# Reading a minibinder interface on an HNH nuclease domain

The binder covered a patch of exposed aromatic and aliphatic side chains, bordered by charged ones and built from helices and loops. This surface belongs to an HNH nuclease domain-containing protein from the PVC group, and the sequence shown may be only one domain of it.

Target sequence: MYKHVLLDFQERKCFYCHDVLRGGIDVDHFIAWSRYPTDLGHNFVLAHPRCNNAKSDYLAAEQHLHKWAERNRLRSAELAERLRDANLPHENAASIRITEWAYEQVEKAHGQVWISDAEFQHLGVRWRELLVA

Starting binder, a helical miniprotein of 75 residues: RLGELFLRFVPFLRRLARGNSPVARRYKRRFSQLSLEYIRALDAAPPGDVPAVRRRFERRFEAVKDEYREAARRE

At the start, the binder's first two helices lay against target W33, S34, Y36 and P37, while L2, in its N-terminal loop, reached target Y36, R97, I98 and W101. Binder R14, R40 and D43 formed salt bridges with target D57, E91 and R97, respectively.

All structures and binding effects here were computed, and none was measured. Each trial made replacements in the binder and was compared with the current lead, the best design up to that point.

## Trial 1: L13V and F31M

The L13V and F31M substitutions were predicted to be about neutral for affinity. In the first helix, V13 still packed against target W33, S34 and P37, and in the second, M31 took over phenylalanine's contacts with W33 and P37. Binder A17 gained contact with target S34, while binder L2 lost much of its packing. Both positions apparently tolerated another nonpolar side chain. The starting design remained the current lead.

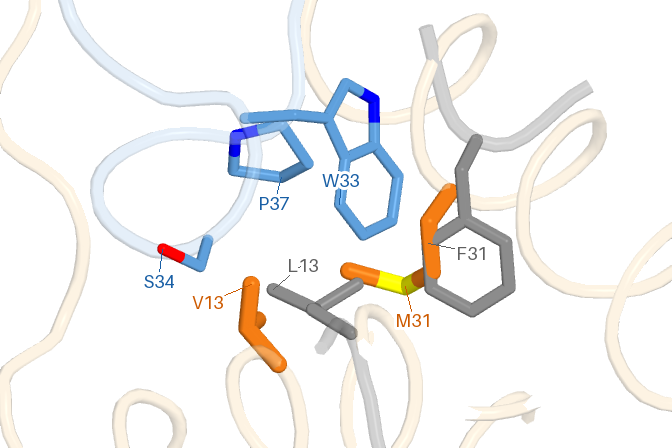
L13V and F31M beside target W33, S34 and P37, with old side chains in gray, new ones in orange and target residues in blue. These views use one predicted model apiece and draw its polar contacts as dashes; the description keeps to bonds found in a majority of the models.

## Trial 2: L7Y and L36I

It seemed from the model that the L7Y and L36I variant bound less strongly than the current lead. Binder L7 had rested on target W101, whereas the tyrosine packed against target Q105 and hydrogen-bonded to it. Binder L2 also lost contact with W101, while I36 preserved the packing on target L40. A new hydrogen bond may have been poor compensation for uncovering a tryptophan, though neither replacement was tested alone. Both were dropped.

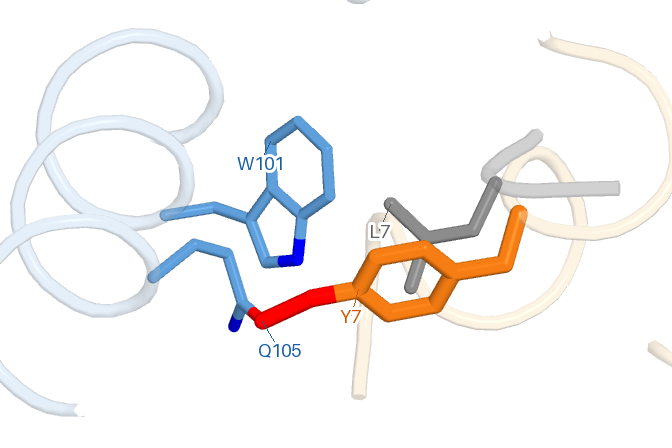
L7Y with target W101 and Q105.

## Trial 3: R1L, G3Y and K28G

The R1L, G3Y and K28G changes were predicted to hurt binding severely. Binder R1 and G3 had only grazed target W101, with G3 also brushing Y36, and K28 had packed on target W33. The variant could not be placed reliably on the target, so there were no new contacts to interpret. Tyrosine might have crowded the N-terminal loop, or glycine might have loosened the second helix. None of these replacements was kept.

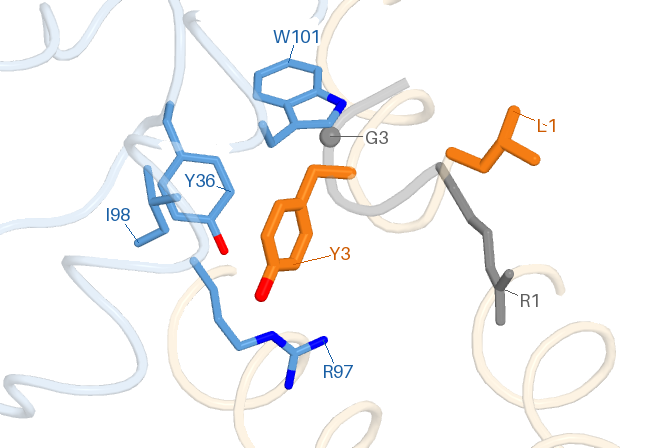
G3Y and R1L near target Y36, R97, I98 and W101.

## Trial 4: V10R

The V10R variant's modelled binding far outperformed that of the current lead. Valine, in the first helix, had hardly reached target S34. The longer arginine packed along target R35 and formed a salt bridge with target D57, and the backbone of binder L2 gained a hydrogen bond to target Y36.

Arginine can lay its chain against a neighbor while presenting its charged tip to a carboxylate. These gains apparently outweighed the nearby positive charge of R35. The variant became the current lead.

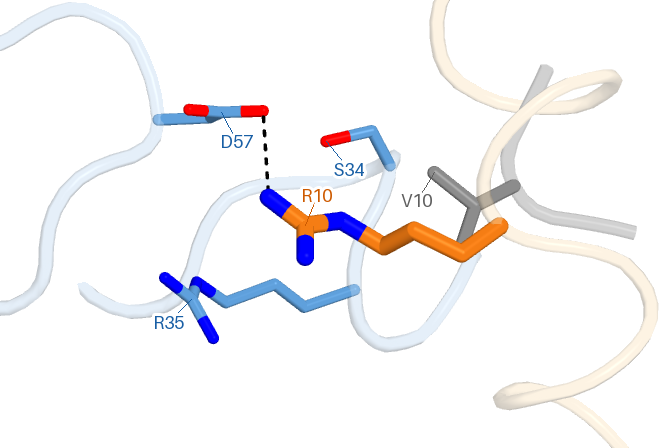
V10R with target S34, R35 and D57.

## Trial 5: Y38L

With Y38L in place, the current lead was expected to remain the better binder. Tyrosine and leucine alike made only marginal contact with target Y36, so the differences lay elsewhere. Binder F31 and S35 gained contacts with target P37 and Y36, respectively, but binder L2 lost its backbone hydrogen bond to Y36 and its packing on target R97 and I98. The tyrosine may have helped position the N-terminal loop indirectly, and it was retained.

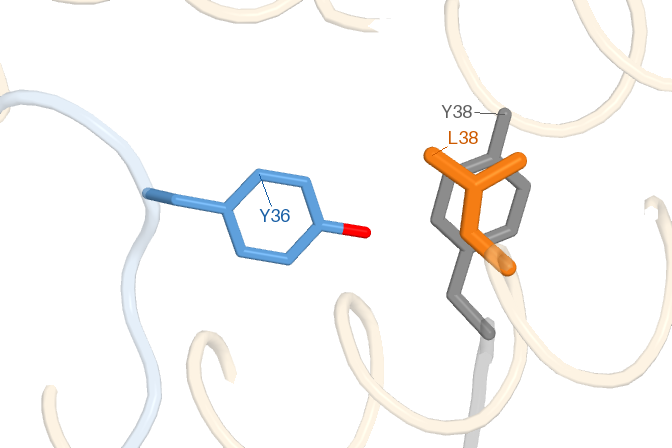
Y38L beside target Y36.

## Trial 6: R10N and L16M

The R10N and L16M substitutions greatly reduced predicted affinity. Asparagine hydrogen-bonded to the backbone of target S34, but gave up arginine's salt bridge with D57 and its packing on R35. The backbone hydrogen bond from binder L2 to target Y36 also disappeared. Because M16 still packed on target W33, the short, neutral residue at position 10 was the likelier cause. The current lead was unchanged.

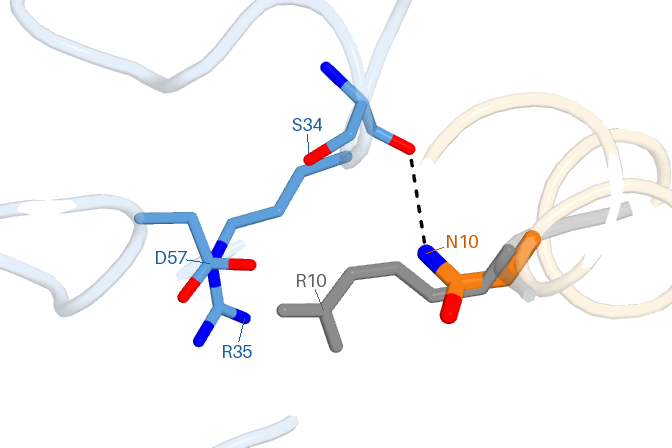
R10N with target S34, R35 and D57.

## Trial 7: R10Y

The R10Y variant appeared, by prediction, to bind less strongly than the current lead. Tyrosine packed on target S34 and R35 and reached D57, but with a hydrogen bond in place of the salt bridge. Binder L2 again lost its backbone bond to target Y36. This single replacement suggested that reach and packing were not enough, and that a positive charge facing D57 mattered. Arginine stayed.

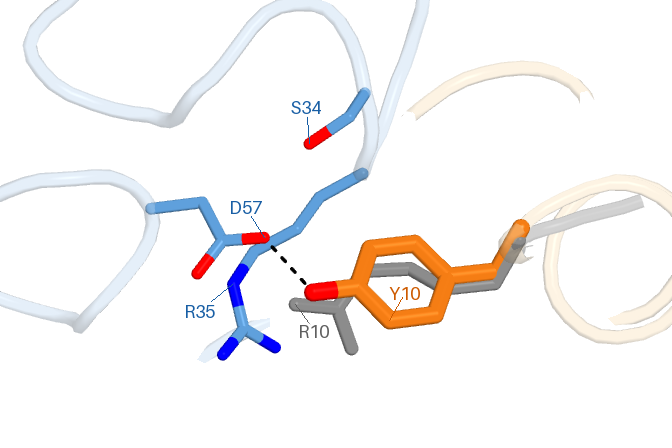
R10Y with target S34, R35 and D57.

## Trial 8: F6Y, L13D and S32E

The F6Y, L13D and S32E changes did great harm to computed binding. Binder F6 had packed on target Y36 and P37, L13 had covered W33, S34 and P37, and S32 had hydrogen-bonded to W33 and D39. No dependable bound structure emerged for the variant. Aspartate would put a charge into a largely nonpolar contact, and glutamate would bring a negative charge near target D39. Either could have been costly, and the added hydroxyl at position 6 could not be excluded. The variant was discarded.

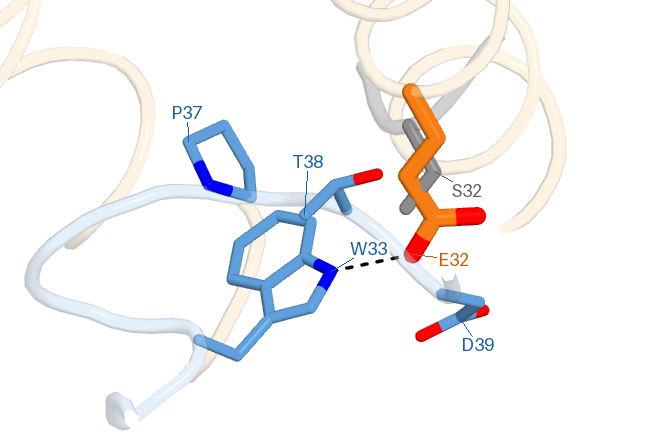
S32E near target W33, P37, T38 and D39.

## Trial 9: R10Q and L16Y

In predicted binding, the R10Q and L16Y variant fell far short of the current lead. Glutamine only skimmed target S34 and R35 and made no link to D57. Tyrosine lost the steady contact that leucine had made with target W33, and binder L2 lost its backbone bond to target Y36. The first helix thus lost both charge pairing and packing, and their separate costs could not be told apart. Neither replacement was carried forward.

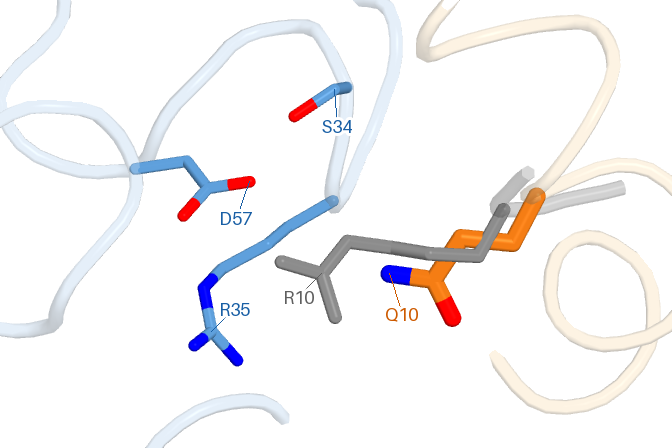
R10Q with target S34, R35 and D57.

## Trial 10: I39L and R54V

Once I39L and R54V were made, the current lead was predicted to be outperformed. In the second helix, L39 packed on target Y36 just as isoleucine had. Position 54, in the third helix, had no lasting contact with the target before or after. The contacts therefore did not explain the gain, although leucine generally suits a helix better than isoleucine does. Both replacements entered the current lead.

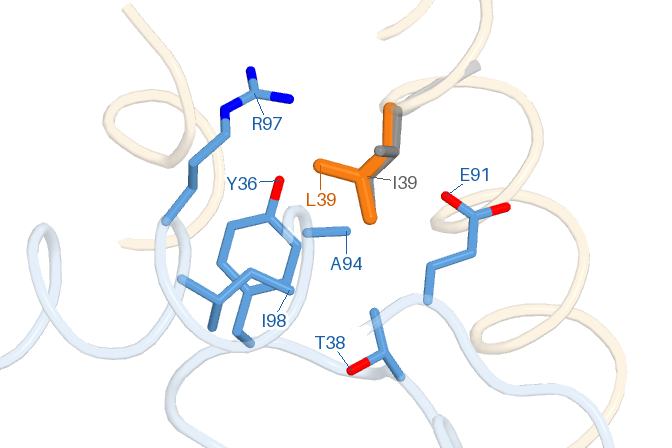
I39L among target Y36, T38, E91, A94, R97 and I98.

## Trial 11: R1Q, L2F and V64L

The R1Q, L2F and V64L substitutions enhanced predicted affinity. Like leucine, F2 packed on target Y36, R97, I98 and W101 and hydrogen-bonded to Y36 through its backbone. Positions 1 and 64 made no steady contact with the target in either design. The gain came despite the loss of the salt bridge between binder D43 and target R97. A phenyl ring might have filled this aromatic site more fully, but the trial did not isolate it. All three replacements were carried forward.

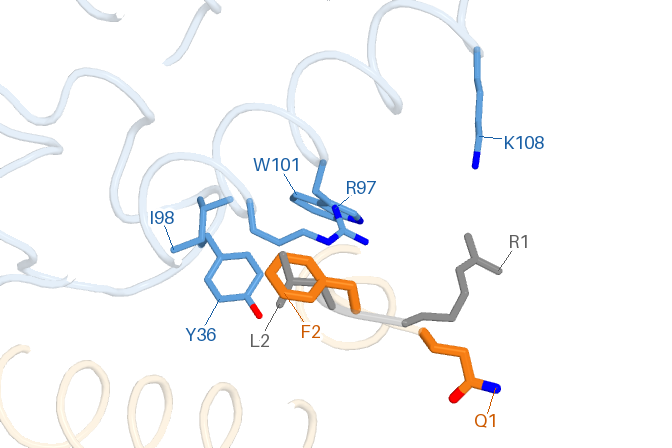
L2F and R1Q near target Y36, R97, I98, W101 and K108.

## Trial 12: F2I

It seemed that the F2I variant bound about as strongly as the current lead in the model. Isoleucine lost contact with target I98 but kept the packing on Y36, R97 and W101, along with the backbone hydrogen bond. Position 2 evidently did not require an aromatic ring, which was a reason for caution in crediting the previous gain to phenylalanine alone. The current lead kept F2.

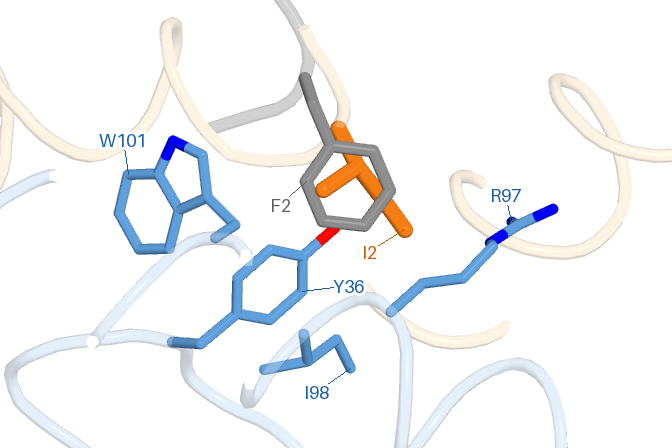
F2I with target Y36, R97, I98 and W101.

## Trial 13: R14K and K28F

The R14K and K28F changes were roughly neutral for predicted binding. Lysine reproduced arginine's packing on target S34 and its salt bridge with D57. Phenylalanine lay against target W33, as the lysine at position 28 had. Lysine's methylene chain may already have supplied the nonpolar surface useful there. Neither replacement was adopted.

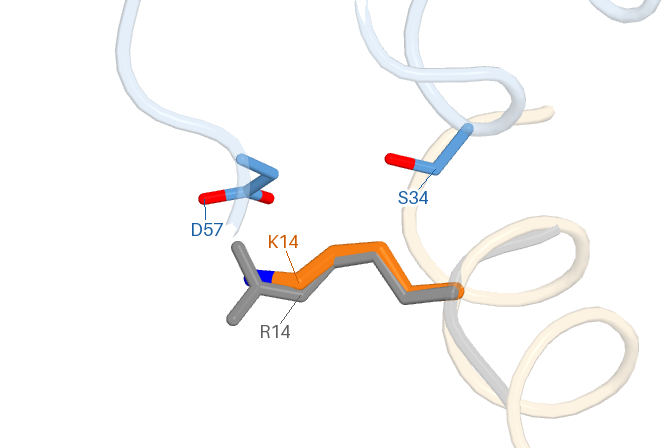
R14K with target S34 and D57.

## Trial 14: L16F and F31L

The L16F and F31L variant underperformed the current lead in modelled binding. Both positions still packed on target W33, L31 also reached target P37, and binder L7 gained contact with target Q105. These contacts offered no clear explanation. Moving the ring from one helix to the other may have worsened the fit around W33. The current lead retained L16 and F31.

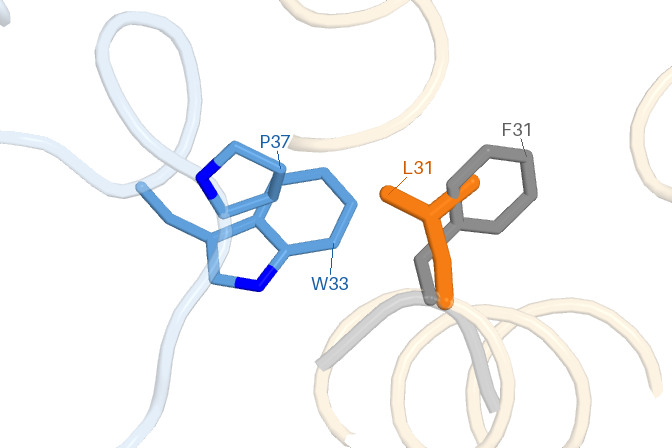
F31L with target W33 and P37.

## Trial 15: R14Q and L39V

With R14Q and L39V, the current lead was expected to be roughly matched as a binder. Glutamine kept the packing on target S34 and replaced the salt bridge to D57 with a hydrogen bond. Valine still packed on target Y36. Charge thus seemed less important at position 14 than at position 10, perhaps because binder R10 was still there to pair with D57. The current lead stood.

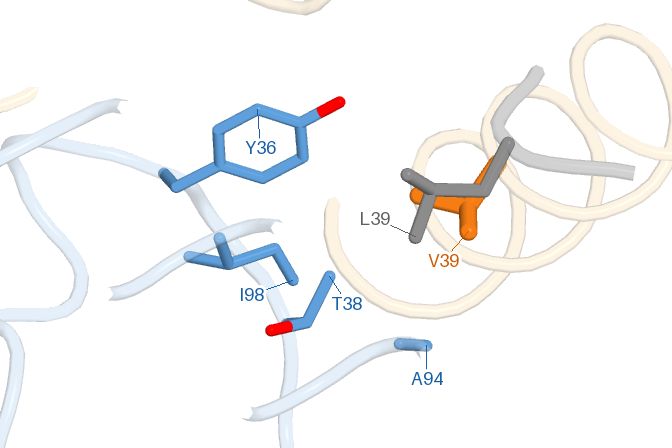
L39V near target Y36, T38, A94 and I98.

## Trial 16: F2E, R10M and S21G

The F2E, R10M and S21G substitutions sharply reduced predicted affinity. Glutamate formed a salt bridge with target R97 but surrendered phenylalanine's packing and backbone hydrogen bond. Methionine still packed on target R35 but could not pair with D57, and position 21, in a loop, had no steady target contact either way. Binder D43 regained its bridge to R97, and binder G3 gained a backbone hydrogen bond to target W101. The new polar contacts apparently could not offset the losses at positions 2 and 10. The variant was rejected.

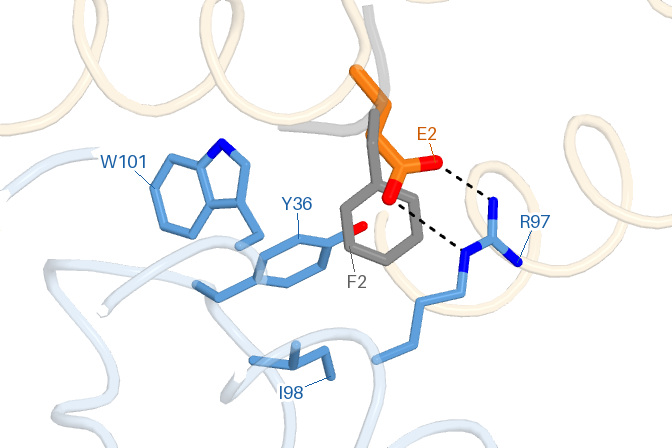
F2E with target Y36, R97, I98 and W101.

## What the target wants from a binder

The best design came from trial 11 and carried R1Q, L2F, V10R, I39L, R54V and V64L. It was predicted to bind far better than the starting design, with a confidently modelled interface.

Final sequence: QFGELFLRFRPFLRRLARGNSPVARRYKRRFSQLSLEYLRALDAAPPGDVPAVVRRFERRFEALKDEYREAARRE

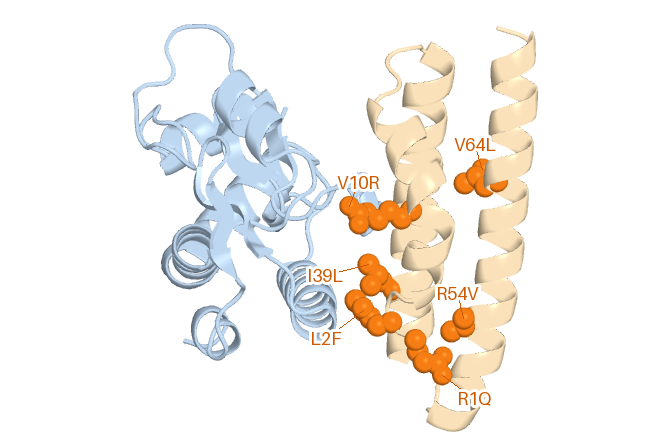
The final complex, with the target in pale blue, the binder in pale orange and side chains that differ from the start as orange spheres.

The predictions favored arginine at binder position 10, lying along target R35 and pairing with D57. Position 14 was more permissive, accepting lysine or glutamine in combined replacements. Position 2 suited a sizeable hydrophobic residue, such as phenylalanine or isoleucine, against target Y36, R97 and W101, with its backbone hydrogen-bonded to Y36.

The favored designs also covered target W33, Y36, P37 and W101 with nonpolar surface from binder F6, L7, L13, L16, A17, F31, residue 39 and the chain of K28. Small polar S32 and S35 hydrogen-bonded to the target at W33, D39 and the backbone of P37, while binder R40 paired with target E91. Binder Y38 was preferred to leucine despite its slight contact.

The predictions argued against neutral residues at position 10 and against trading hydrophobic packing for isolated polar contacts. With less certainty, because these replacements came in groups, they also disfavored acidic residues at positions 2, 13 and 32, aromatic residues at positions 3, 7 and 16, and glycine at position 28.